The target, a DUF5615 domain-containing protein from Cytophagales: MLMLILDAHIPPGLALWITSTFNLECYSAVYLNLRDSNDRENFFAAREKNAIVITKDDDFVSLLNRHGAPPKVIWLTCGNTSKNRLREIFEKNLFRAIQLLETTDLVEITGH

The starting binder, a nanobody: QVQLVESGGGLVQAGGSLRLSCAASGFTLSRYTVAWFRRAPGKEREFVAAISESLGLIYYADSVKGRFTISRDHAKNTVSLQMNSLRPEDTAVYYCAASRVVSVDGRYSGKPFYWGQGTRVTVSA

Here is the predicted structure of the unmutated complex.
């Protein structure tokens, strides 16, 4: 089963919305008791779960470049956006992003 | 160590053609997105074209579609930009850039890219 983890900087309520809307297993880092963990700790925790991480954080991308996959990463570069705008972005792009991750380790969603 | 080097820039008359090349040393481009960006005098850098290795994904800016072609030569570890039907507004410094990122929506922020030094293209009227 494919597992997704939303970084703590993404609204935690989107994890339940993604789970129900896309029929995927999605958790917030907040829900997994990783809120107070640094990005490095969260990276290696995601590796152990063989999860895909969804993040806005450049530091997480740097960790991926340094240490390699797993985890694979969906990187949101859409800036500060409303929860509703994030839902729109995910509705349009999430399945495509997951598909691209079959053959690459890092995808970018700009929201364009 | 790790370098991207652009070549093939120069002066050309409008309607002419140029072929830019981007060569990597110190790493293999095969698992990278390679993109061309350009900066015209007095303007911000803009995306031109990108090729993503593993998926055959090629994107072009609207301003160059049908005139420019990006291609990859795995044997030479290079990426080329064939520029046909050149216009004076194509005058710019052209930069090659590489990243392991793949875009879902056809645009790249440019943030995680490693950049070359640029090659100048001048298109005279």
């Amino acid at each position: 089963m494919l597992m997704l983890i939303l970084d703590a900087h993404i609204p935690p309520g989107l994890a339940l919305w993604i789970t129900s809307t896309f029929n995927l297993e999605c958790y917030s880092a907040v829900y997994l008791n990783l809120r107070d963990s640094n990005d490095r700790e969260n990276f290696f925790a995601a590796r152990e779960k063989n999860a895909i991480v969804i993040t806005k954080d450049d530091d997480f991308v740097s960790l991926l470049n340094r240490h390699g996959a797993p985890p694979k990463v969906i990187w949101l570069t859409c800036g500060n956006t409303s929860k509703n705008r994030l839902r729109e972005i995910f509705e349009k792009n999430l399945f495509r992003a997951i598909q691209l991750l079959e053959t690459t380790d890092l995808v970018e969603i700009t929201g364009h | 160590q790790v370098q991207l080097v652009e070549s093939g820039g120069g002066l050309v008359q409008a309607g002419g053609s140029l072929r830019l090349s981007c060569a990597a040393s110190g790493f293999t481009l095969s698992r990278y997105t390679v993109a061309w960006f350009r900066r015209a005098p007095g303007k911000e850098r803009e995306f031109v074209a990108a090729i993503s290795e593993s998926l055959g994904l090629i994107y072009y800016a609207d301003s160059v579609k049908g005139r420019f072609t990006i291609s990859r030569d795995h044997a030479k570890n290079t990426v080329s930009l064939q520029m046909n039907s050149l216009r004076p507004e194509d005058t710019a410094v052209y930069y090659c850039a590489a990243s392991r990122v793949v875009s879902v929506d056809g645009r790249y922020s440019g943030k995680p890219f490693y950049w070359g030094q640029g090659t100048r293209v001048t298109v005279s009227a």

The site centres on the target strand from Leu106 to Ile109 and the tail that follows it, Thr110 to His112. Around them lie a helix bearing Asn93, Arg96, Ala97 and Leu100, and a patch formed by Asp58, Trp75 and Thr77. The binder's CDR3 loop pairs with the strand through backbone hydrogen bonds.

All structures and binding effects here are computed, not measured. Numbering runs sequentially along each chain, not by an antibody scheme. Each mutant is made from, and compared with, the best design so far.

## Mutant 1

Binder Arg107 touches and hydrogen-bonds to target His112, while binder Lys111 forms a salt bridge with target Asp58 and rests on Trp75. What do R107T and K111R do?

The mutant greatly outperforms the start in silico, and both changes are kept. Thr107 sits against target Thr110 and His112, and Arg111 retains lysine's partners. Threonine may fit the tail better, or arginine's flat, charged end may suit an acid beside an aromatic ring, but their contributions cannot be separated.

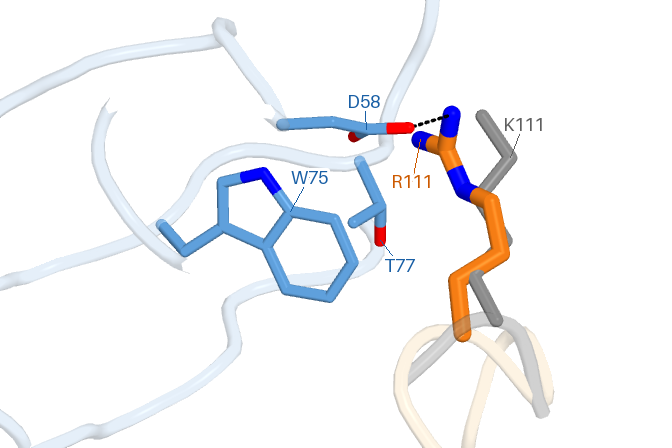
K111R with target Asp58, Trp75 and Thr77, showing the old side chain in gray, the new in orange and the target in blue. Each close-up shows one of several predicted models, with close polar atoms joined by dashes; only those that persist from model to model count as bonds in the text.

## Mutant 2

Binder Glu53 has no stable contact, and Arg111 engages target Asp58 and Trp75. How do E53L and R111F fare?

They are predicted to weaken binding. Leu53 finds no partner, while Phe111 touches both target residues without the salt bridge, whose loss is the likely cost.

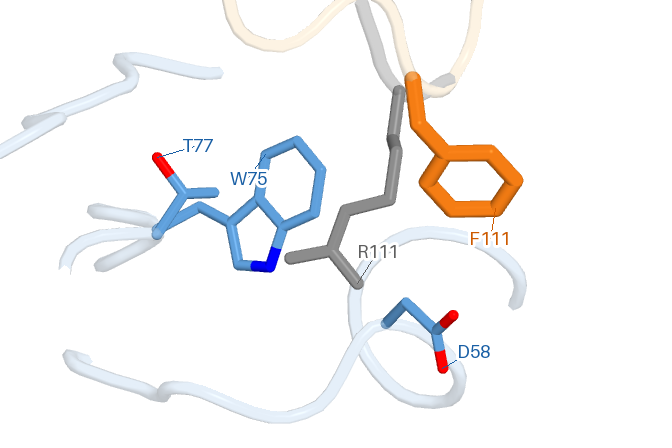
R111F with target Asp58, Trp75 and Thr77.

## Mutant 3

Binder Asp105 hydrogen-bonds to target Thr110 and Gly111, and binder Thr107 touches target Thr110 and His112. What follows from D105F and T107N?

The mutant underperforms badly in silico and cannot be placed reliably on the target. Phenylalanine cannot reproduce aspartate's hydrogen bonds, a plausible cause, though Asn107 may contribute.

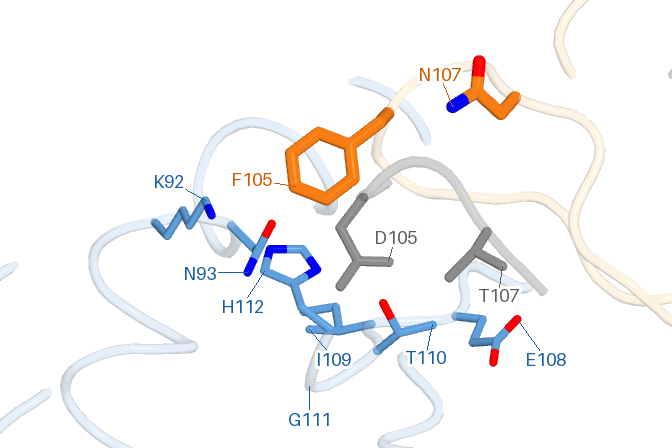
D105F and T107N with target residues including Thr110, Gly111 and His112.

## Mutant 4

Binder Val104 nestles among target Asn93, Arg96, Leu100 and Ile109, while binder Tyr108 only grazes target Glu108 and Thr110. What happens with V104L and Y108W?

Predicted binding is much weaker, and no dependable pose emerges. Both side chains grow, so either might crowd the loop.

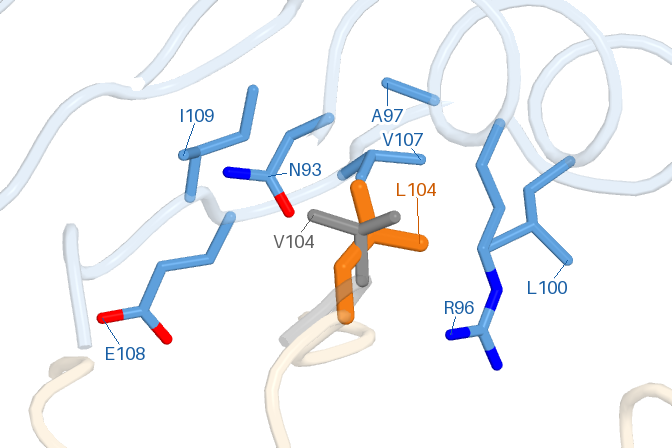
V104L with target residues including Asn93, Arg96, Leu100 and Ile109.

## Mutant 5

Binder Ser109 touches target Thr77 and hydrogen-bonds to Glu108; binder Arg111 pairs with target Asp58. What is the effect of S109N and R111Y?

The pair is predicted to weaken binding sharply. Asn109 only brushes serine's partners, and Tyr111 lies on target Val61 and Trp75. Nonpolar contact probably cannot repay the lost hydrogen bonds and salt bridge.

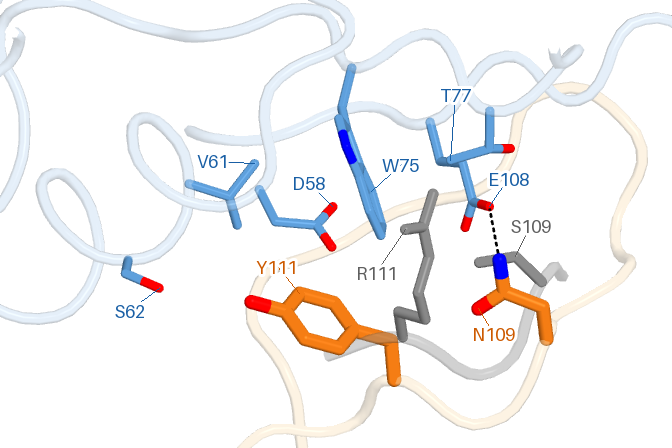
S109N and R111Y with target residues including Asp58, Val61, Trp75 and Glu108.

## Mutant 6

Binder Val101 lies against target Leu106 and Glu108. What does V101I do?

This mutant underperforms in silico. Ile101 additionally reaches target Trp75, and binder Val104 gains target Ala97 and Val107, so the contacts do not explain the decline.

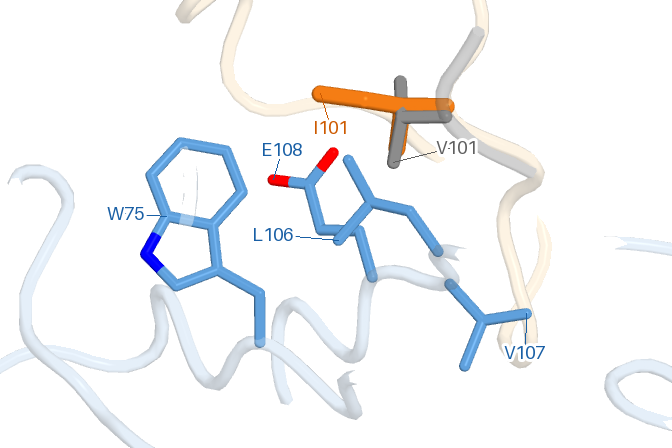
V101I with target Trp75, Leu106, Val107 and Glu108.

## Mutant 7

Binder Leu55 now has no lasting contact, and Arg100 only skims target Thr104 and Leu106. How do L55V and R100K compare?

They are predicted to strengthen binding, and both are carried forward. Binder Val55 and Leu57 now meet target Leu100, while Lys100 on the binder remains peripheral. The shorter valine may let CDR2 settle against the helix, although neither change is tested alone.

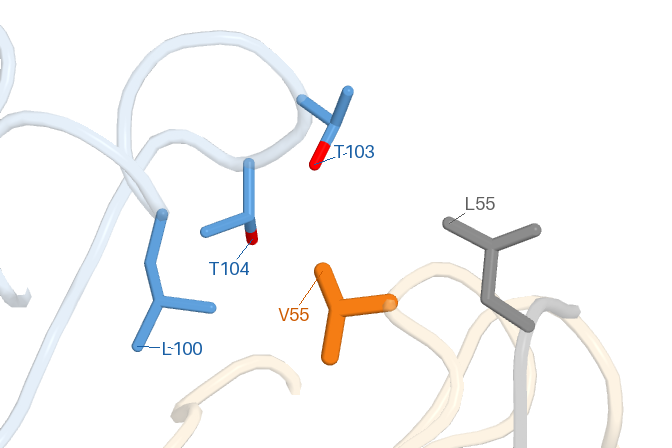
L55V with target Leu100, Thr103 and Thr104, the old binder overlaid on the new pose.

## Mutant 8

Binder Ser54, in CDR2, has no regular partner on the target. What comes of S54D?

Predicted binding is essentially unchanged, so serine stays. Asp54 also lacks a partner, which probably explains why its charge matters little.

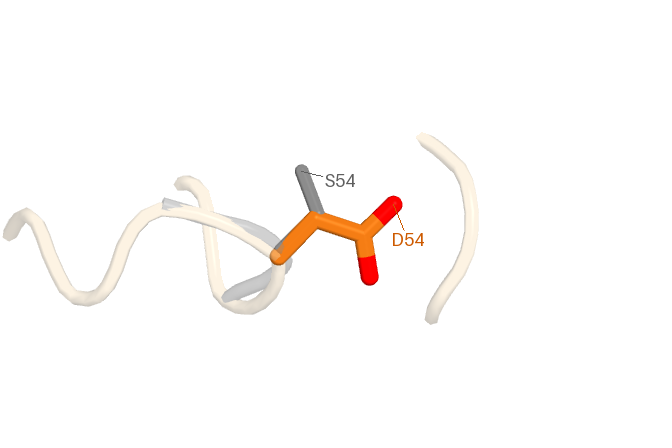
S54D, with no target residue near enough to draw.

## Mutant 9

Binder Thr107 rests against target Thr110 and His112. How does T107F fare?

It underperforms by a wide margin in silico. Phe107 touches the same residues, so contacts alone offer no explanation. A bulky nonpolar ring may suit this polar tail less well than a small side chain with a hydroxyl.

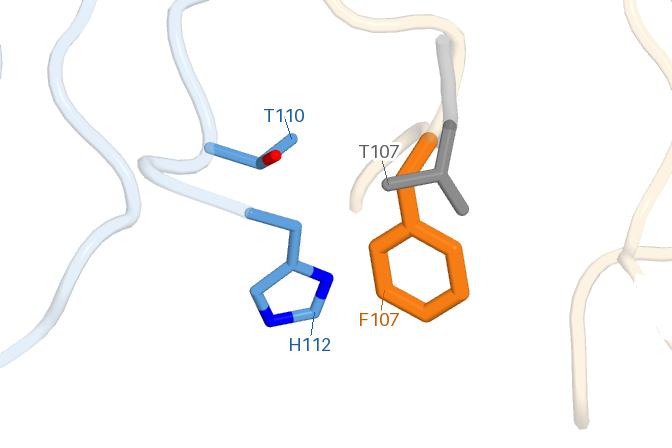
T107F with target Thr110 and His112.

## Mutant 10

Binder Val104 sits between the target's helix and strand, touching Ala97, Val107 and Ile109 among others; binder Arg111 engages target Asp58 and Trp75. What do V104S and R111Q do?

They are predicted to weaken binding greatly, leaving the pose uncertain. Serine gives up nonpolar surface and glutamine gives up positive charge, and either loss could be responsible.

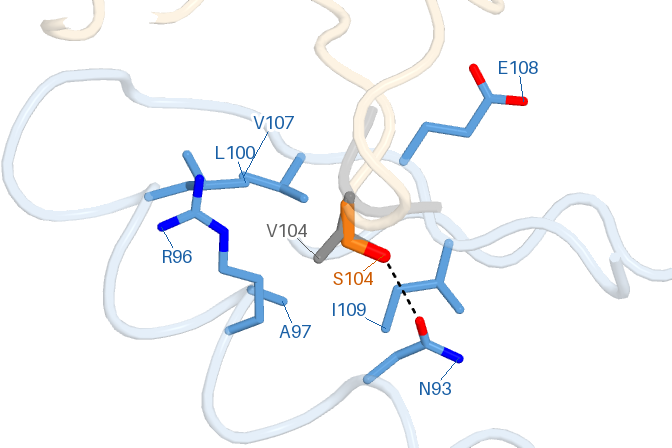
V104S with target residues including Ala97, Val107 and Ile109.

## Mutant 11

Binder Pro112 leans on target Trp75. What happens with P112G?

The mutant outperforms the best design so far in silico and replaces it. Gly112 hardly reaches Trp75 and binder Val55 leaves target Leu100, but binder Arg111 gains target Thr77. Exchanging rigid proline for flexible glycine may let the neighbouring arginine seat itself better.

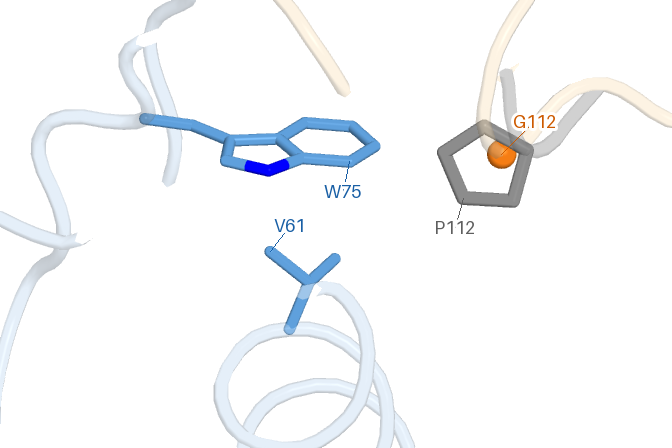
P112G with target Val61 and Trp75.

## Mutant 12

Binder Val104 contacts target Asn93, Arg96, Ala97, Val107 and Ile109, while binder Gly112 just grazes target Trp75. What results from V104L and G112I?

Predicted binding falls steeply. Leu104 keeps valine's contacts and Ile112 meets target Asp58, Val61 and Trp75, but binder Tyr59 loses a hydrogen bond to target Arg96. Added bulk at either position may shift the binder, or the loop may miss glycine's flexibility.

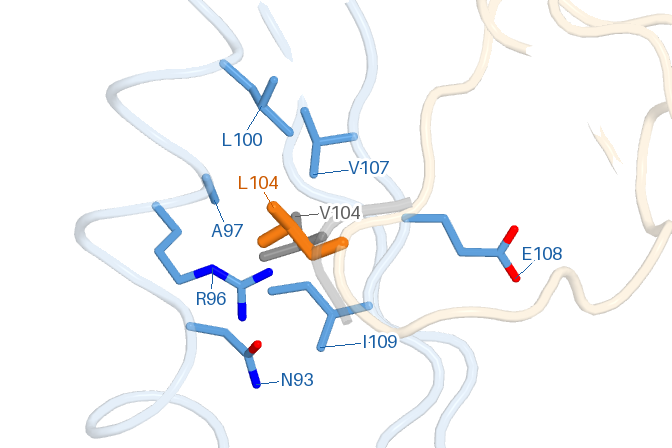
V104L with target residues including Asn93, Arg96, Ala97 and Ile109.

## Mutant 13

Binder Val102 touches target Thr104 and pairs with the backbone of Leu106 and Glu108; binder Ser109 also hydrogen-bonds to that glutamate. How do V102I and S109F fare?

The mutant strongly underperforms in silico, with no trustworthy pose. Replacing serine's hydroxyl with a large ring is a likely cause, though Ile102 could also disturb the strand pairing.

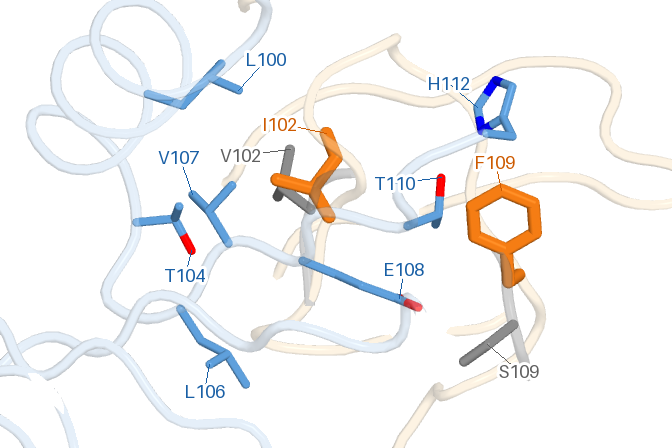
V102I and S109F with target residues including Thr104, Leu106 and Glu108.

## Mutant 14

Binder Val104 lies between helix and strand, bonded to the backbone of target Glu108, and binder Asp105 hydrogen-bonds along the target's tail. What do V104Y and D105E bring?

They are predicted to weaken binding greatly. Glu105 preserves aspartate's contacts, but Tyr104 touches only target Arg96 and Leu100 and loses the backbone bonds. Binder Tyr59 also releases Arg96. This suggests that tyrosine is too large for valine's place, without clearing Glu105 of a role.

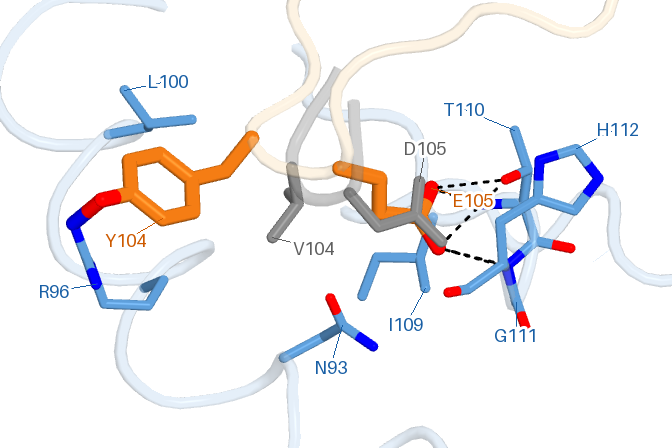
D105E and V104Y with target residues including Arg96, Leu100, Thr110 and His112.

## Mutant 15

Binder Val101 lies along target Leu106 to Glu108, and binder Asp105 bonds to the backbone of target Thr110 to His112. What follows from V101W and D105L?

The mutant underperforms heavily in silico. Trp101 reaches target Trp75 and hydrogen-bonds to Glu108, but Leu105 merely touches target His112, and binder Val102 loses its backbone bond to target Leu106. The new contacts probably cannot offset a looser hold on both tail and strand.

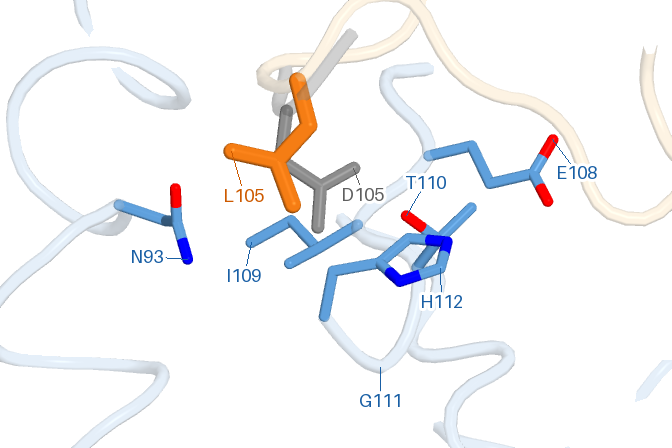
D105L with target residues including Thr110, Gly111 and His112.

## Mutant 16

Binder Val104 touches the target's helix and strand, whereas binder Tyr108 scarcely meets target Glu108 and Thr110. What about V104I with Y108W?

Binding is predicted to be far weaker, and the pose is unresolved. Y108W also appears in mutant 4, so the tryptophan could explain both results, as could an extra carbon at position 104.

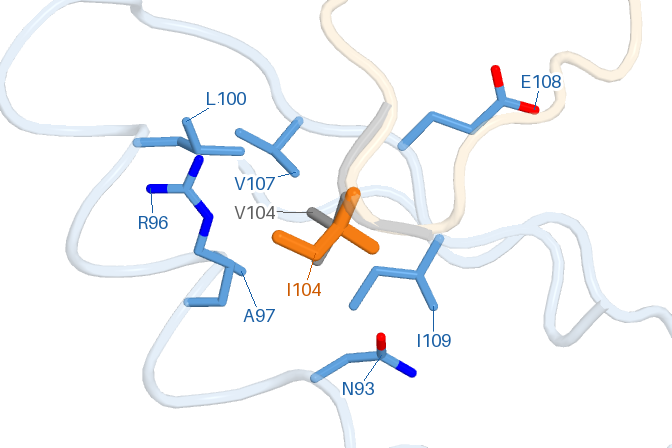
V104I with target residues including Arg96, Ala97, Val107 and Ile109.

## Mutant 17

Binder Ser109 hydrogen-bonds to target Glu108 through its backbone and side chain. What does S109I do?

This change alone is predicted to weaken binding severely, and no reliable pose remains. Isoleucine removes the hydroxyl and adds branched bulk. In keeping with the asparagine and phenylalanine mutants, the position seems to need a very small hydrogen-bond donor.

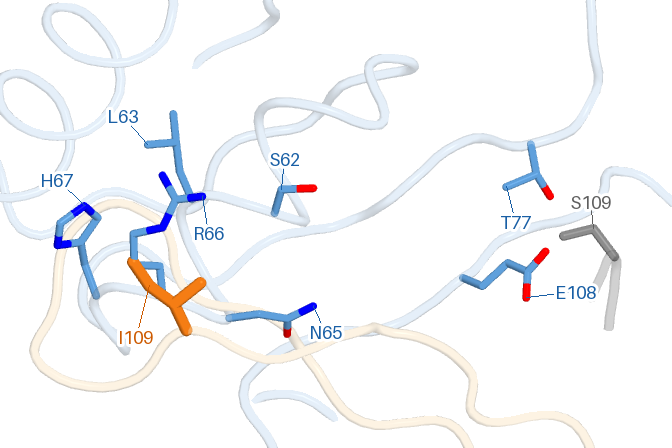
S109I overlaid on the earlier design's pose, with target residues including Arg66, Thr77 and Glu108.

## Mutant 18

Binder Val104 tucks against target Ala97, Val107 and Ile109, and binder Gly112 lightly brushes target Trp75. How do V104Y and G112L compare?

The mutant underperforms greatly in silico. Tyr104 again touches only target Arg96 and Leu100 and forfeits its backbone bonds, while Leu112 meets target Asp58, Val61 and Trp75. As in mutant 14, tyrosine probably disrupts strand pairing, though losing glycine may add to the cost.

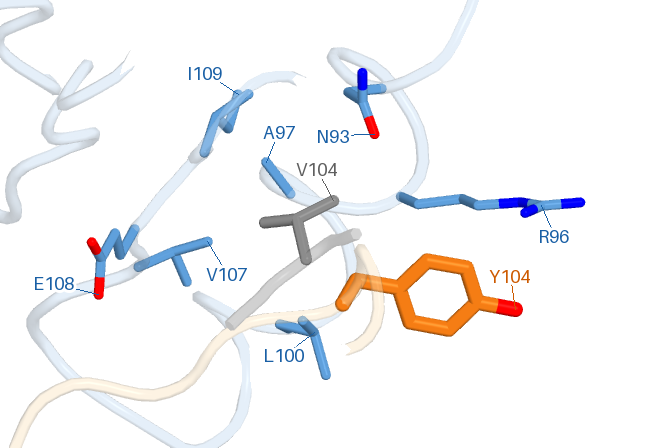
V104Y with target residues including Arg96, Leu100 and Glu108.

## Mutant 19

Binder Arg31 in CDR1 and Glu53 in CDR2 make no persistent target contact. What is the effect of R31S and E53I?

The mutant performs about equally in silico and is not adopted. Neither new residue engages the target, which probably accounts for the tolerance.

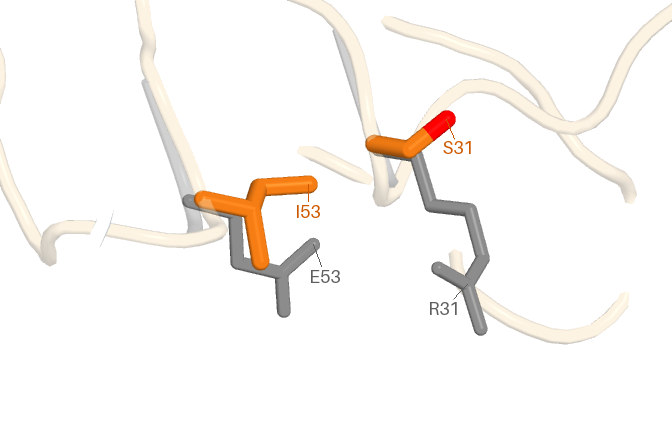
R31S and E53I, with no target residue near enough to draw.

## What the predictions favor

The best design overall is mutant 11, which carries L55V, R100K, R107T, K111R and P112G. It far outperforms the start in silico, and its interface is modelled with confidence.

Its sequence: QVQLVESGGGLVQAGGSLRLSCAASGFTLSRYTVAWFRRAPGKEREFVAAISESVGLIYYADSVKGRFTISRDHAKNTVSLQMNSLRPEDTAVYYCAASKVVSVDGTYSGRGFYWGQGTRVTVSA

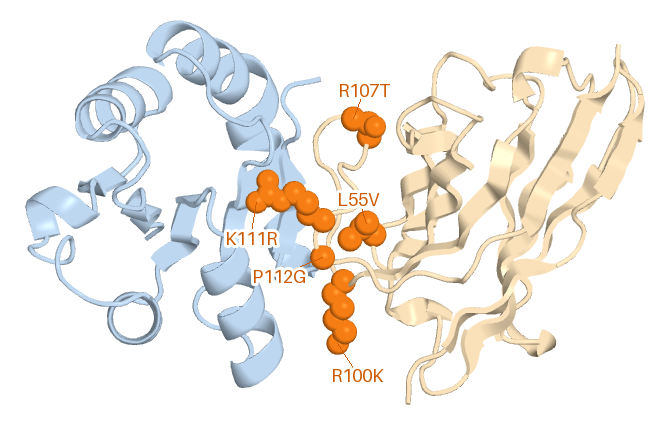
The final complex, with the target in pale blue, the binder in pale orange and the side chains that differ from the start as orange spheres.

The predictions favor a CDR3 that pairs with the target strand using compact nonpolar residues: valine at binder positions 101, 102 and 104, with Val102 and Val104 supplying backbone bonds. Around this core they favor matched polar groups. Binder Asp105 holds the backbone of the target's tail, with a small polar Thr107 alongside. Binder Ser109 bonds to target Glu108, and a positive Arg111 on the binder meets target Asp58 and Trp75, apparently helped by the adjacent Gly112. In CDR2, Val55, Leu57 and Tyr59 add support at target Thr104, Leu100 and Arg96, respectively.

The predictions disfavor larger nonpolar side chains at binder positions 101, 107 and 109, each shown by a single change. Paired changes suggest, less firmly, that a design should also avoid resizing Val104, making Asp105 nonpolar, neutralizing Arg111 or adding bulk at position 112. Extra contact from a bigger side chain is no sign of better predicted binding here, especially when it comes at the expense of a hydrogen bond or the salt bridge.